Design review of an antibody Fv against a carboxymuconolactone decarboxylase-like protein

The binder covers a mostly helical surface on its target, a bacterial carboxymuconolactone decarboxylase-like domain-containing protein. One stretch is rich in acidic side chains, interspersed with arginines, while the adjoining region mixes aliphatic, aromatic and polar residues. All structures and outcomes here are computed predictions, with no affinity measurements behind them.

Target sequence: MNYAKISPKIMNPLYKCYDEIQKCELDQSLILLVEMRTSQINGCAYCCRLHAEMGRKLGIEEEKLDKLPGWFNSRIYNQKEVLALEWCEALTIGLRDKDLNDLRERLEELFSEKELVDLTSAISVMNALNRMAISIGDHS

Starting Fv: VH: QVQLVQSGAEVKKPGASVKVSCKASGYTFTKRNMHWVRQAPGQGLEWMGRINPKRNYTKYAPRLQDRVTMTRDTSTSTVYMELSSLRSEDTAVYYCARTQDMSPGYWGQGTTVTVSS VL: DVVMTQSPLSLPVTLGQPASISCKSSQSLLKRRGDRYLNWFQQRPGQSPRRLIYWLSSRSSGVPDRFSGSGSGTDFTLKISRVEAEDVGVYYCMQGYHYPHTFGQGTRLEIK

The predicted pose of the binder on its target:
């Protein structure tokens, strides 16, 4: 179903939130990596394709995009990218059973409070959009 | 420049306590964790714990957790390590070390603590 | 606790020659790539420790490129491609993934 046209009063604010995330001061290549990784974890084929295209337009190294499903076994990601990817996995897979304290402290050493909020929001909004697309969307 | 300046040498008797200070400058004090590491004479390095000065969270080595307390004073940019019930094997040089890139990247000059009867 | 075991404990080296120090962990650090949190420190005589390598293989600022770190899982190595007189001291590995963080017992590098 076309949920954006069926319920615009609910969907439009969610898309606006996504749009504001794409404008924030946090490194946009970093945001793209976590949005793409979140979409891979959730299995959103449309979101994965969209973000791969955006990554190429942003000039992200092809190897970083190609290796993203196995990022934790790769050494091409820097410290900020590794922690952001760990964060997106922690928030996307089995959140209720995780102790986030140590990971959050490591993030706080590399990210400002505003950056950490923006990063967490990017992951959270991407999860919401993935769920809508996978469950009731008509994307190929 | 980042500087970590520690308090002076101390001589203590067994059973006493010692409180070592580490005054930080050259960076935003609350944005970096502080580790404490000690080195007995002629021995290697032993991690004692760390403190998050913004949130006042601590993590201690289990072997020391019932005797060590780490505190901070954000108004003076100073971290403290207090070790109680001192024993002769606590004789060591005590270092504070500030995190950089998620590891101890900047080290204080060390504080010699001698425990003798 | 994760025990970090260094070898050799004493390393006499001729000036200009390479040196290699091994560090082995008692547990695999492959879980969540915990081996990324492997560090190397140098302690010159009478000085505080100085960080050489962090994040497995990244050199700290001001560390010469003759120093390199590598490894994975349980096996880690610090290499000095060409030893200089200023390299005399004790070298420690440290894992910063599991609590408590733990150091190797140290390797004393000496010029013979």
């Amino acid at each position: 179903m076309n949920y954006a046209k069926i319920s615009p009063k609910i969907m439009n604010p969610l898309y606006k939130c996504y749009d504001e995330i794409q404008k924030c001061e946090l490194d946009q290549s970093l945001i793209l990596l976590v949005e793409m990784r979140t979409s891979q974890i959730n299995g959103c084929a449309y979101c994965c394709r969209l973000h791969a295209e955006m990554g190429r337009k942003l000039g992200i190294e092809e190897e970083k995009l190609d290796k993203l499903p196995g990022w934790f076994n790769s050494r091409i990601y820097n410290q900020k990218e590794v922690l952001a990817l760990e964060w997106c996995e922690a928030l996307t897979i089995g959140l209720r059973d995780k102790d986030l304290n140590d990971l959050r402290e490591r993030l706080e050493e590399l990210f400002s409070e505003k950056e950490l909020v923006d990063l967490t929001s990017a992951i959270s909004v991407m999860n919401a959009l993935n769920r809508m697309a996978i469950s009731i969307g008509d994307h190929s | 420049q980042v500087q970590l300046v520690q308090s002076g040498a101390e001589v203590k008797k067994p059973g006493a306590s010692v409180k070592v200070s580490c005054k930080a400058s050259g960076y935003t004090f609350t944005k970096r964790n502080m580790h404490w590491v000690r080195q007995a004479p002629g021995q290697g390095l032993e991690w004692m714990g760390r403190i998050n000065p913004k949130r006042n969270y601590t993590k201690y080595a289990p072997r020391l957790q019932d005797r060590v307390t780490m505190t901070r004073d954000t108004s003076t940019s100073t971290v403290y390590m207090e070790l109680s019930s001192l024993r002769s094997e606590d004789t060591a040089v005590y270092y504070c070390a500030r995190t950089q890139d998620m590891s101890p990247g900047y080290w204080g000059q060390g504080t010699t603590v001698t425990v003798s009867s | 606790d994760v025990v970090m075991t260094q070898s050799p404990l004493s390393l006499p080296v001729t000036l200009g020659q390479p040196a290699s120090i091994s560090c082995k962990s008692s547990q695999s650090l492959l879980k969540r790539r915990g081996d990324r949190y492997l560090n190397w420190f140098q302690q010159r005589p009478g000085q505080s420790p100085r960080r050489l390598i962090y994040w497995l293989s990244s050199r700290s600022s001001g560390v010469p490129d003759r120093f390199s770190g590598s490894g994975s899982g349980t096996d880690f190595t610090l290499k000095i491609s060409r030893v200089e007189a200023e390299d005399v001291g004790v070298y420690y590995c440290m894992q910063g993934y599991h609590y408590p963080h733990t150091f190797g017992q140290g390797t004393r590098l000496e010029i013979k």

Binder residues carry HC for the heavy chain or LC for the light chain, and residues without a prefix belong to the target. Numbering runs sequentially along each chain. Each candidate is made from, and compared with, the baseline, meaning the best design so far.

1. HC R55E reverses a charge in CDR-H2, where the arginine forms a salt bridge with Glu108 and lies against the like-charged Arg104. The candidate underperforms the starting design by a wide margin in silico. It yields no reliable bound structure, but a likely cause is that attraction to Glu108 becomes repulsion.

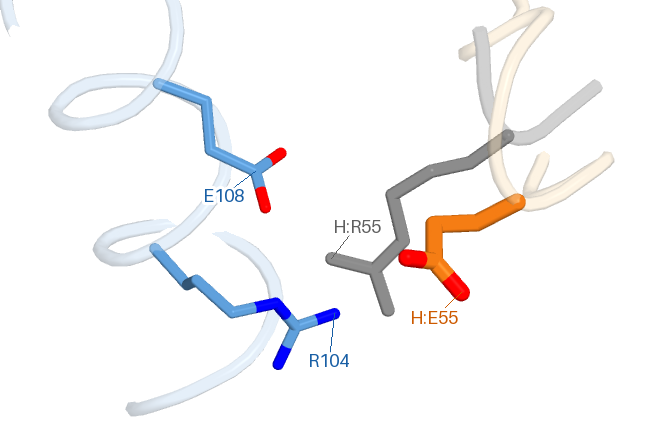
HC R55E near Arg104 and Glu108, with the old side chain in gray, the new one in orange and target residues in blue. Here and below, any dashes link polar atoms that lie close in one sampled model; only those that persist from model to model count as bonds in the text.

2. HC T99L replaces a CDR-H3 threonine that rests against Glu109. In silico, this falls far below the baseline. The binder cannot be placed with confidence, so the new contacts are unknown. Leucine may be too bulky here, and it offers the nearby carboxylate no hydroxyl.

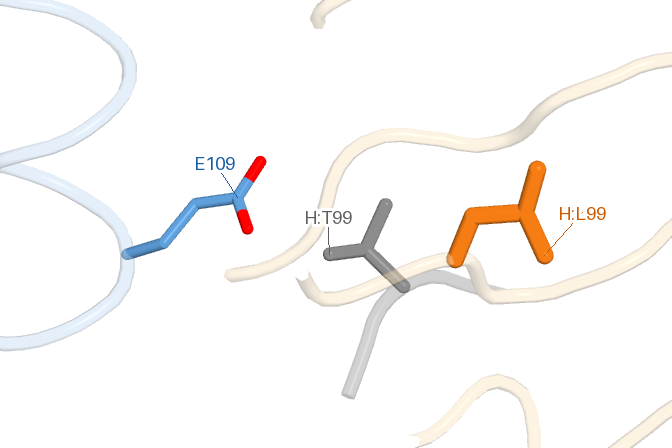
HC T99L beside Glu109, with the variant laid onto the earlier design's pose.

3. HC D101N removes the charge from a CDR-H3 residue whose backbone hydrogen bonds to Gln79. The candidate performs about level with the baseline and is not kept. Asparagine retains that bond and adds another to Gln79, while HC Asn33 and HC Tyr57 pick up contacts with Glu105. These additions bring no evident benefit.

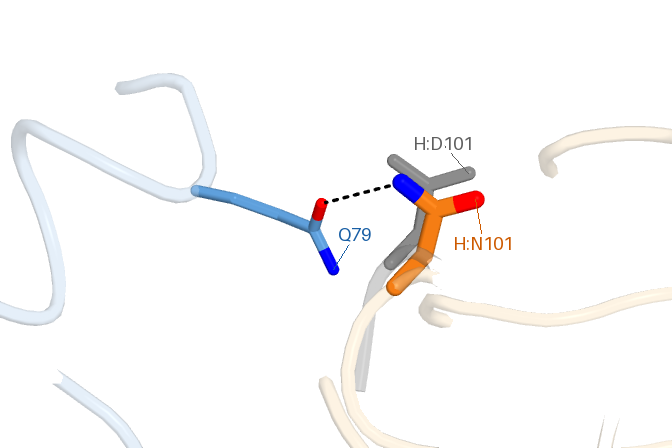
HC D101N shown with Gln79.

4. HC T99K puts a long, positive side chain in place of the threonine against Glu109. It underperforms heavily in silico, and no dependable pose emerges. Although lysine could in principle pair with the glutamate, it fares as leucine does, which suggests that the position has room only for something small.

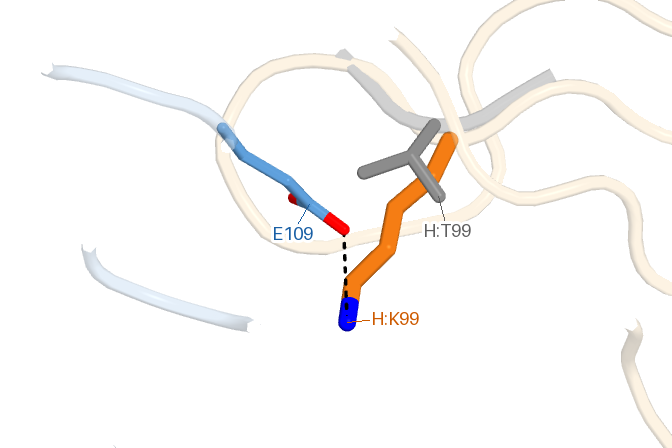
HC T99K shown with Glu109.

5. LC W55M exchanges the CDR-L2 tryptophan lying against Gln79 and Val82 for methionine. The result is a large computed loss, with the binding geometry left unresolved. A narrow, flexible side chain probably cannot replace the broad, rigid face that the indole presents to this helix.

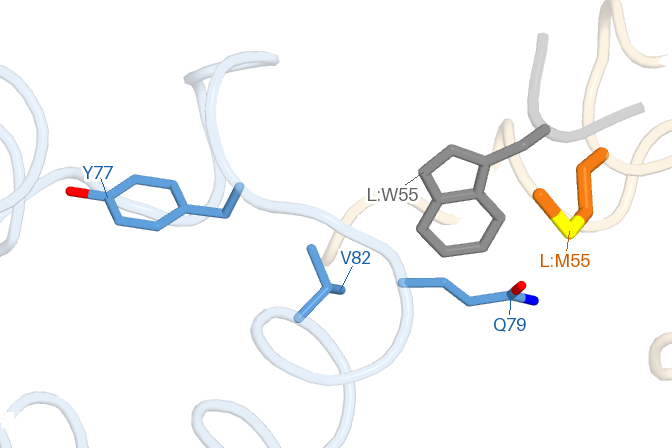
LC W55M among Tyr77, Gln79 and Val82.

6. HC M102L alters the CDR-H3 residue nestled among Gln79, Leu83, Arg106 and Leu110. This candidate far outperforms the starting design in silico and becomes the baseline. Leucine contacts Leu83, Arg106, Glu109 and Leu110. Elsewhere, LC Arg36 gains a hydrogen bond to the Phe72 backbone, LC Tyr97 settles against Arg106, and LC Arg32 loses its salt bridge with Glu89. The branched, less flexible leucine plausibly fits this partly hydrophobic patch more snugly.

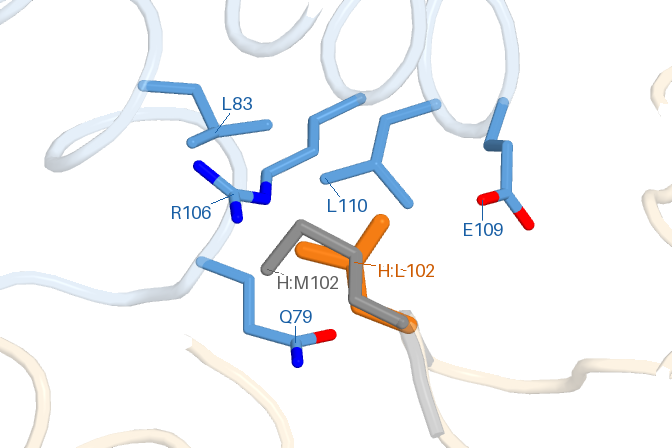
HC M102L with Gln79, Leu83, Arg106, Glu109 and Leu110.

7. LC R33N shortens and neutralizes a CDR-L1 residue that leans on Phe72. Computed performance is essentially unchanged, and the baseline stands. Asparagine only grazes Trp71, Phe72, Val82 and Glu86, while LC Arg36 loses its bond to the Phe72 backbone and comes near the like-charged Arg75. The contact made by LC Arg33 seems to contribute little.

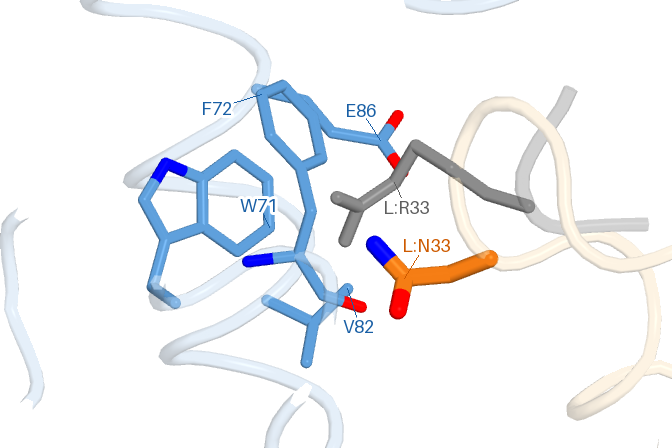
LC R33N near Trp71, Phe72, Val82 and Glu86.

8. HC L102P introduces proline where leucine meets Leu83, Arg106, Glu109 and Leu110. The candidate underperforms sharply in silico and has no trustworthy docked structure. Proline has less reach, lacks a backbone NH and constrains the chain, so it may both vacate the patch and distort CDR-H3.

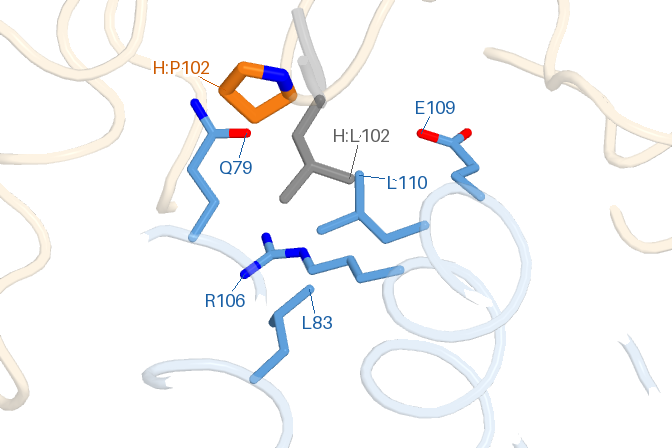
HC L102P with Gln79, Leu83, Arg106, Glu109 and Leu110.

9. HC D101Q places a longer, neutral side chain on the residue whose backbone bonds to Gln79. It roughly ties with the baseline, so aspartate stays. The backbone bond persists, and HC Lys31 gains hydrogen bonds to the main chain of Glu108 and Phe111. A contact made through the backbone would explain why either amide can stand in for the acid.

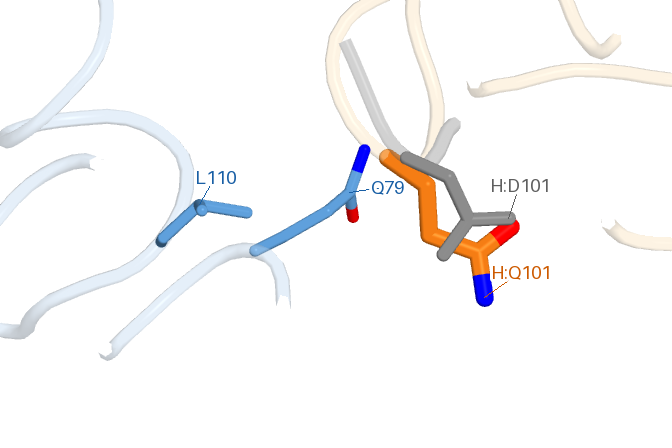
HC D101Q near Gln79 and Leu110.

10. HC Y57R substitutes arginine for a CDR-H2 tyrosine that just brushes Glu105. The change outperforms the baseline in silico and is carried forward alongside HC M102L. Arginine lies along Asn101 and Glu105 and forms salt bridges with Asp102 and Glu105. HC Lys54 also gains a bridge to Glu108 and HC Arg55 a contact with Glu105, though LC Tyr97 loses its backbone bond to Arg106. The gain probably comes from a long, positive side chain reaching two acids about a helical turn apart.

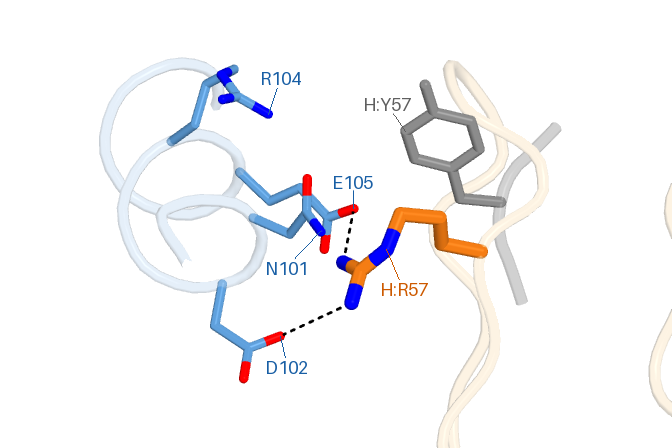
HC Y57R with Asn101, Asp102, Arg104 and Glu105.

11. HC L102R brings a charge to the position where leucine now contacts Gln79, Leu83, Arg106, Glu109 and Leu110 and bonds through its backbone to Glu109. Performance in silico drops steeply. Arginine pairs with the target's Asp102 but sits close to Arg106. Despite new contacts from neighboring CDR-H3 residues, HC Arg57 loses its bridge to Asp102 and HC Thr99 a hydrogen bond to Glu109. The new ion pairs apparently cannot make up for the lost nonpolar fit.

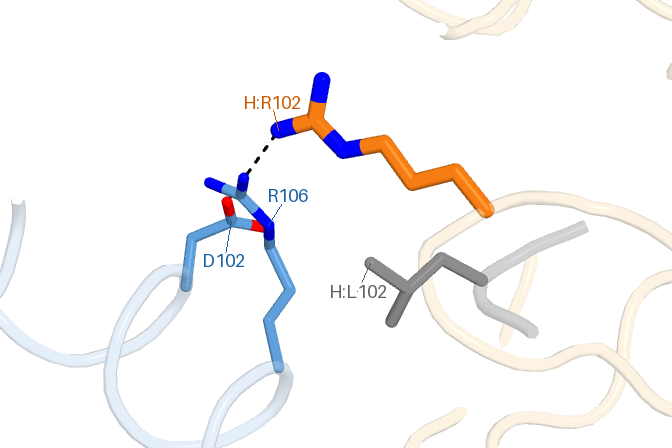
HC L102R near the target's Asp102 and Arg106, with the old binder laid onto the new pose.

12. LC Y99R changes a CDR-L3 tyrosine in marginal contact with Asp102. The candidate underperforms in silico. Arginine is equally peripheral and forms no salt bridge there. HC Asn33 gains a hydrogen bond to Glu109, but the links from HC Lys54 to Glu108 and from LC Arg36 to Phe72 disappear. The local contacts do not explain the loss.

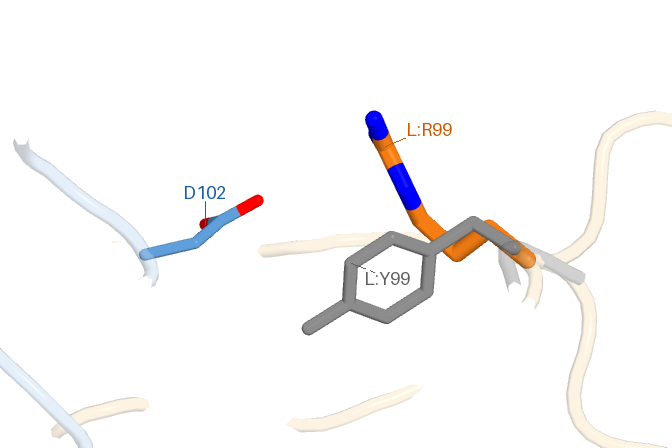
LC Y99R shown with the target's Asp102.

13. HC N52K adds a positive charge to CDR-H2, at an asparagine that sits against Glu105. In silico it underperforms the baseline. Lysine keeps that contact and bridges to Glu108, but HC Lys54 loses its own bridge to Glu108 and HC Arg50 its bridge to Asp102. In a loop already so basic, the lysine may simply compete for acids that have partners.

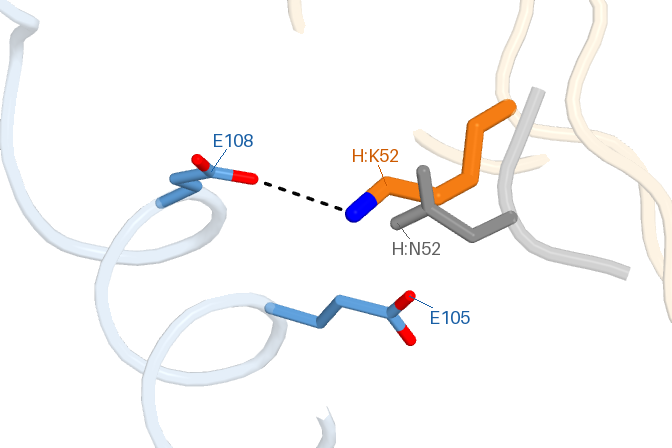
HC N52K with Glu105 and Glu108.

14. LC R33N is made again, now on the baseline containing HC Arg57, where LC Arg33 still rests on Phe72. The two designs perform comparably, and the change is not adopted. Asparagine maintains contact with Phe72. Arg75 gains a salt bridge with LC Asp35, but loses its bond to the backbone of framework residue LC Gly71 and has LC Arg36 close by. These shifts may offset one another.

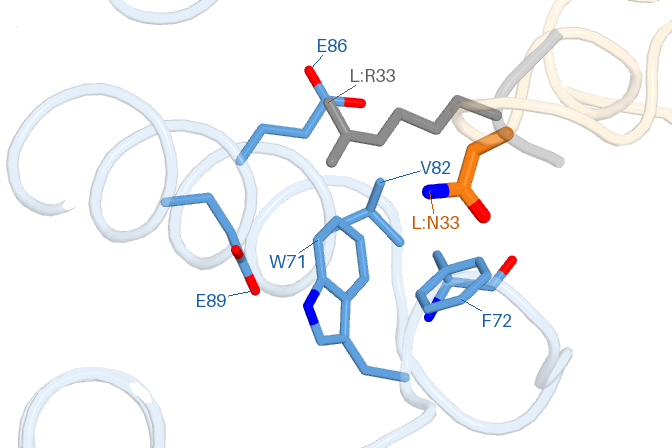
LC R33N with Trp71, Phe72, Val82, Glu86 and Glu89.

15. HC R57G removes the side chain that touches Asn101 and bridges to Asp102 and Glu105. The resulting candidate underperforms in silico. Glycine makes no lasting contact with the target and HC Arg55 slips off Glu105, although LC Arg32 regains its bridge to Glu89. With both glycine and tyrosine ranking below arginine, the salt bridges are the likely source of its advantage.

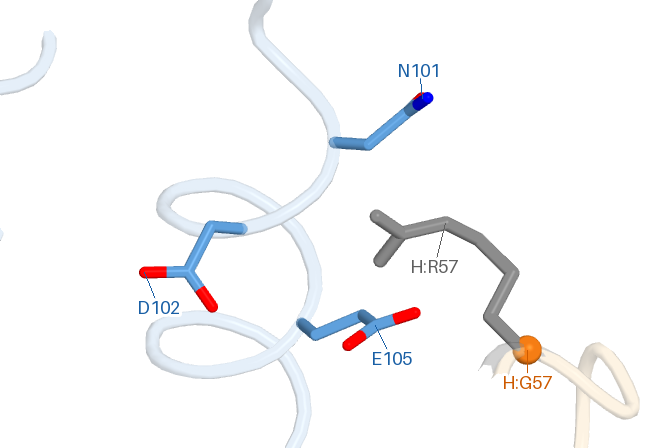
HC R57G near Asn101, Asp102 and Glu105.

16. HC D101E lengthens the acidic side chain of the residue whose backbone bonds to Gln79. There is no appreciable difference in silico, and the baseline is retained. The bond survives, while HC Arg55 loses its contact with Glu105. This again points to the main chain as the useful part of the position.

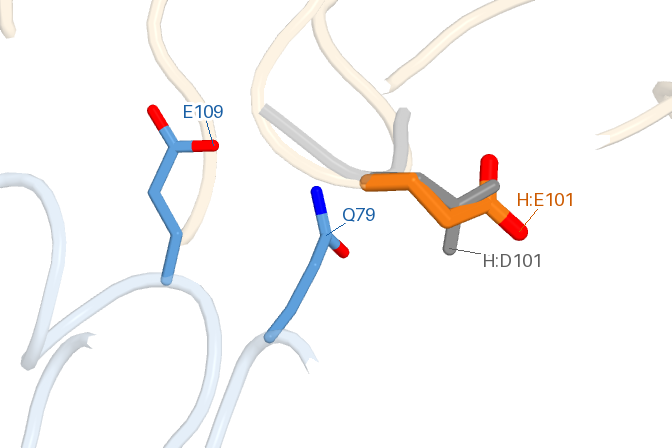
HC D101E near Gln79 and Glu109.

17. LC R32S puts a small, neutral residue in place of a CDR-L1 arginine that lies against Phe72. The candidate outperforms the baseline in silico and replaces it. Serine scarcely reaches Phe72, and LC Asp35 forms a salt bridge with Arg75. Less bulk and positive charge may help this arginine-rich loop sit beside Arg75. The same bridge appears without benefit in candidate 14, however, so it is at most a partial explanation.

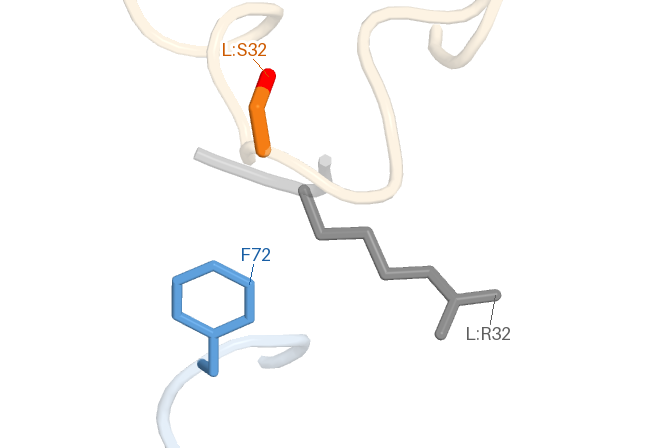
LC R32S beside Phe72, with the old binder laid onto the new pose.

The best design in the series is candidate 17, which combines HC M102L, HC Y57R and LC R32S. It far outperforms the starting design in silico, and its interface is predicted with confidence.

Final Fv: VH: QVQLVQSGAEVKKPGASVKVSCKASGYTFTKRNMHWVRQAPGQGLEWMGRINPKRNRTKYAPRLQDRVTMTRDTSTSTVYMELSSLRSEDTAVYYCARTQDLSPGYWGQGTTVTVSS VL: DVVMTQSPLSLPVTLGQPASISCKSSQSLLKSRGDRYLNWFQQRPGQSPRRLIYWLSSRSSGVPDRFSGSGSGTDFTLKISRVEAEDVGVYYCMQGYHYPHTFGQGTRLEIK

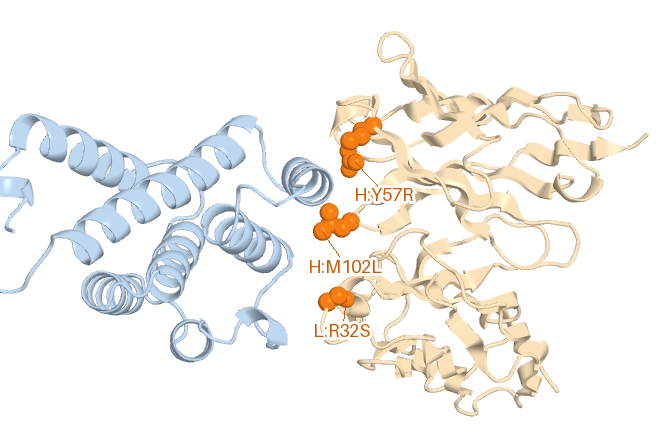
The whole final complex, with the target in pale blue, the binder in pale orange and the side chains that differ from the start as orange spheres.

Against this target, the predictions favor a close nonpolar fit flanked by well-placed positive charges. At HC position 102 they prefer leucine, set among Leu83, Arg106, Glu109 and Leu110, with methionine, proline and arginine all far behind. They also favor a small residue, threonine, at HC position 99 beside Glu109, and the broad ring of LC Trp55 over Gln79 and Val82. In CDR-H2, arginine is preferred at HC position 57 for Asp102 and Glu105, and at HC position 55 for Glu108. HC Arg50 and HC Lys54 complete this modelled network, though neither is varied here.

The predictions disfavor an acid at HC position 55, bulk at HC position 99 and indiscriminate addition of positive charge: lysine at HC position 52 and arginine at LC position 99 both lose ground despite nearby acids, and serine outperforms arginine at LC position 32. There is more latitude at HC position 101, which accepts the acids and amides tried, all of which keep the backbone bond to Gln79, and at LC position 33, where arginine and asparagine serve about equally.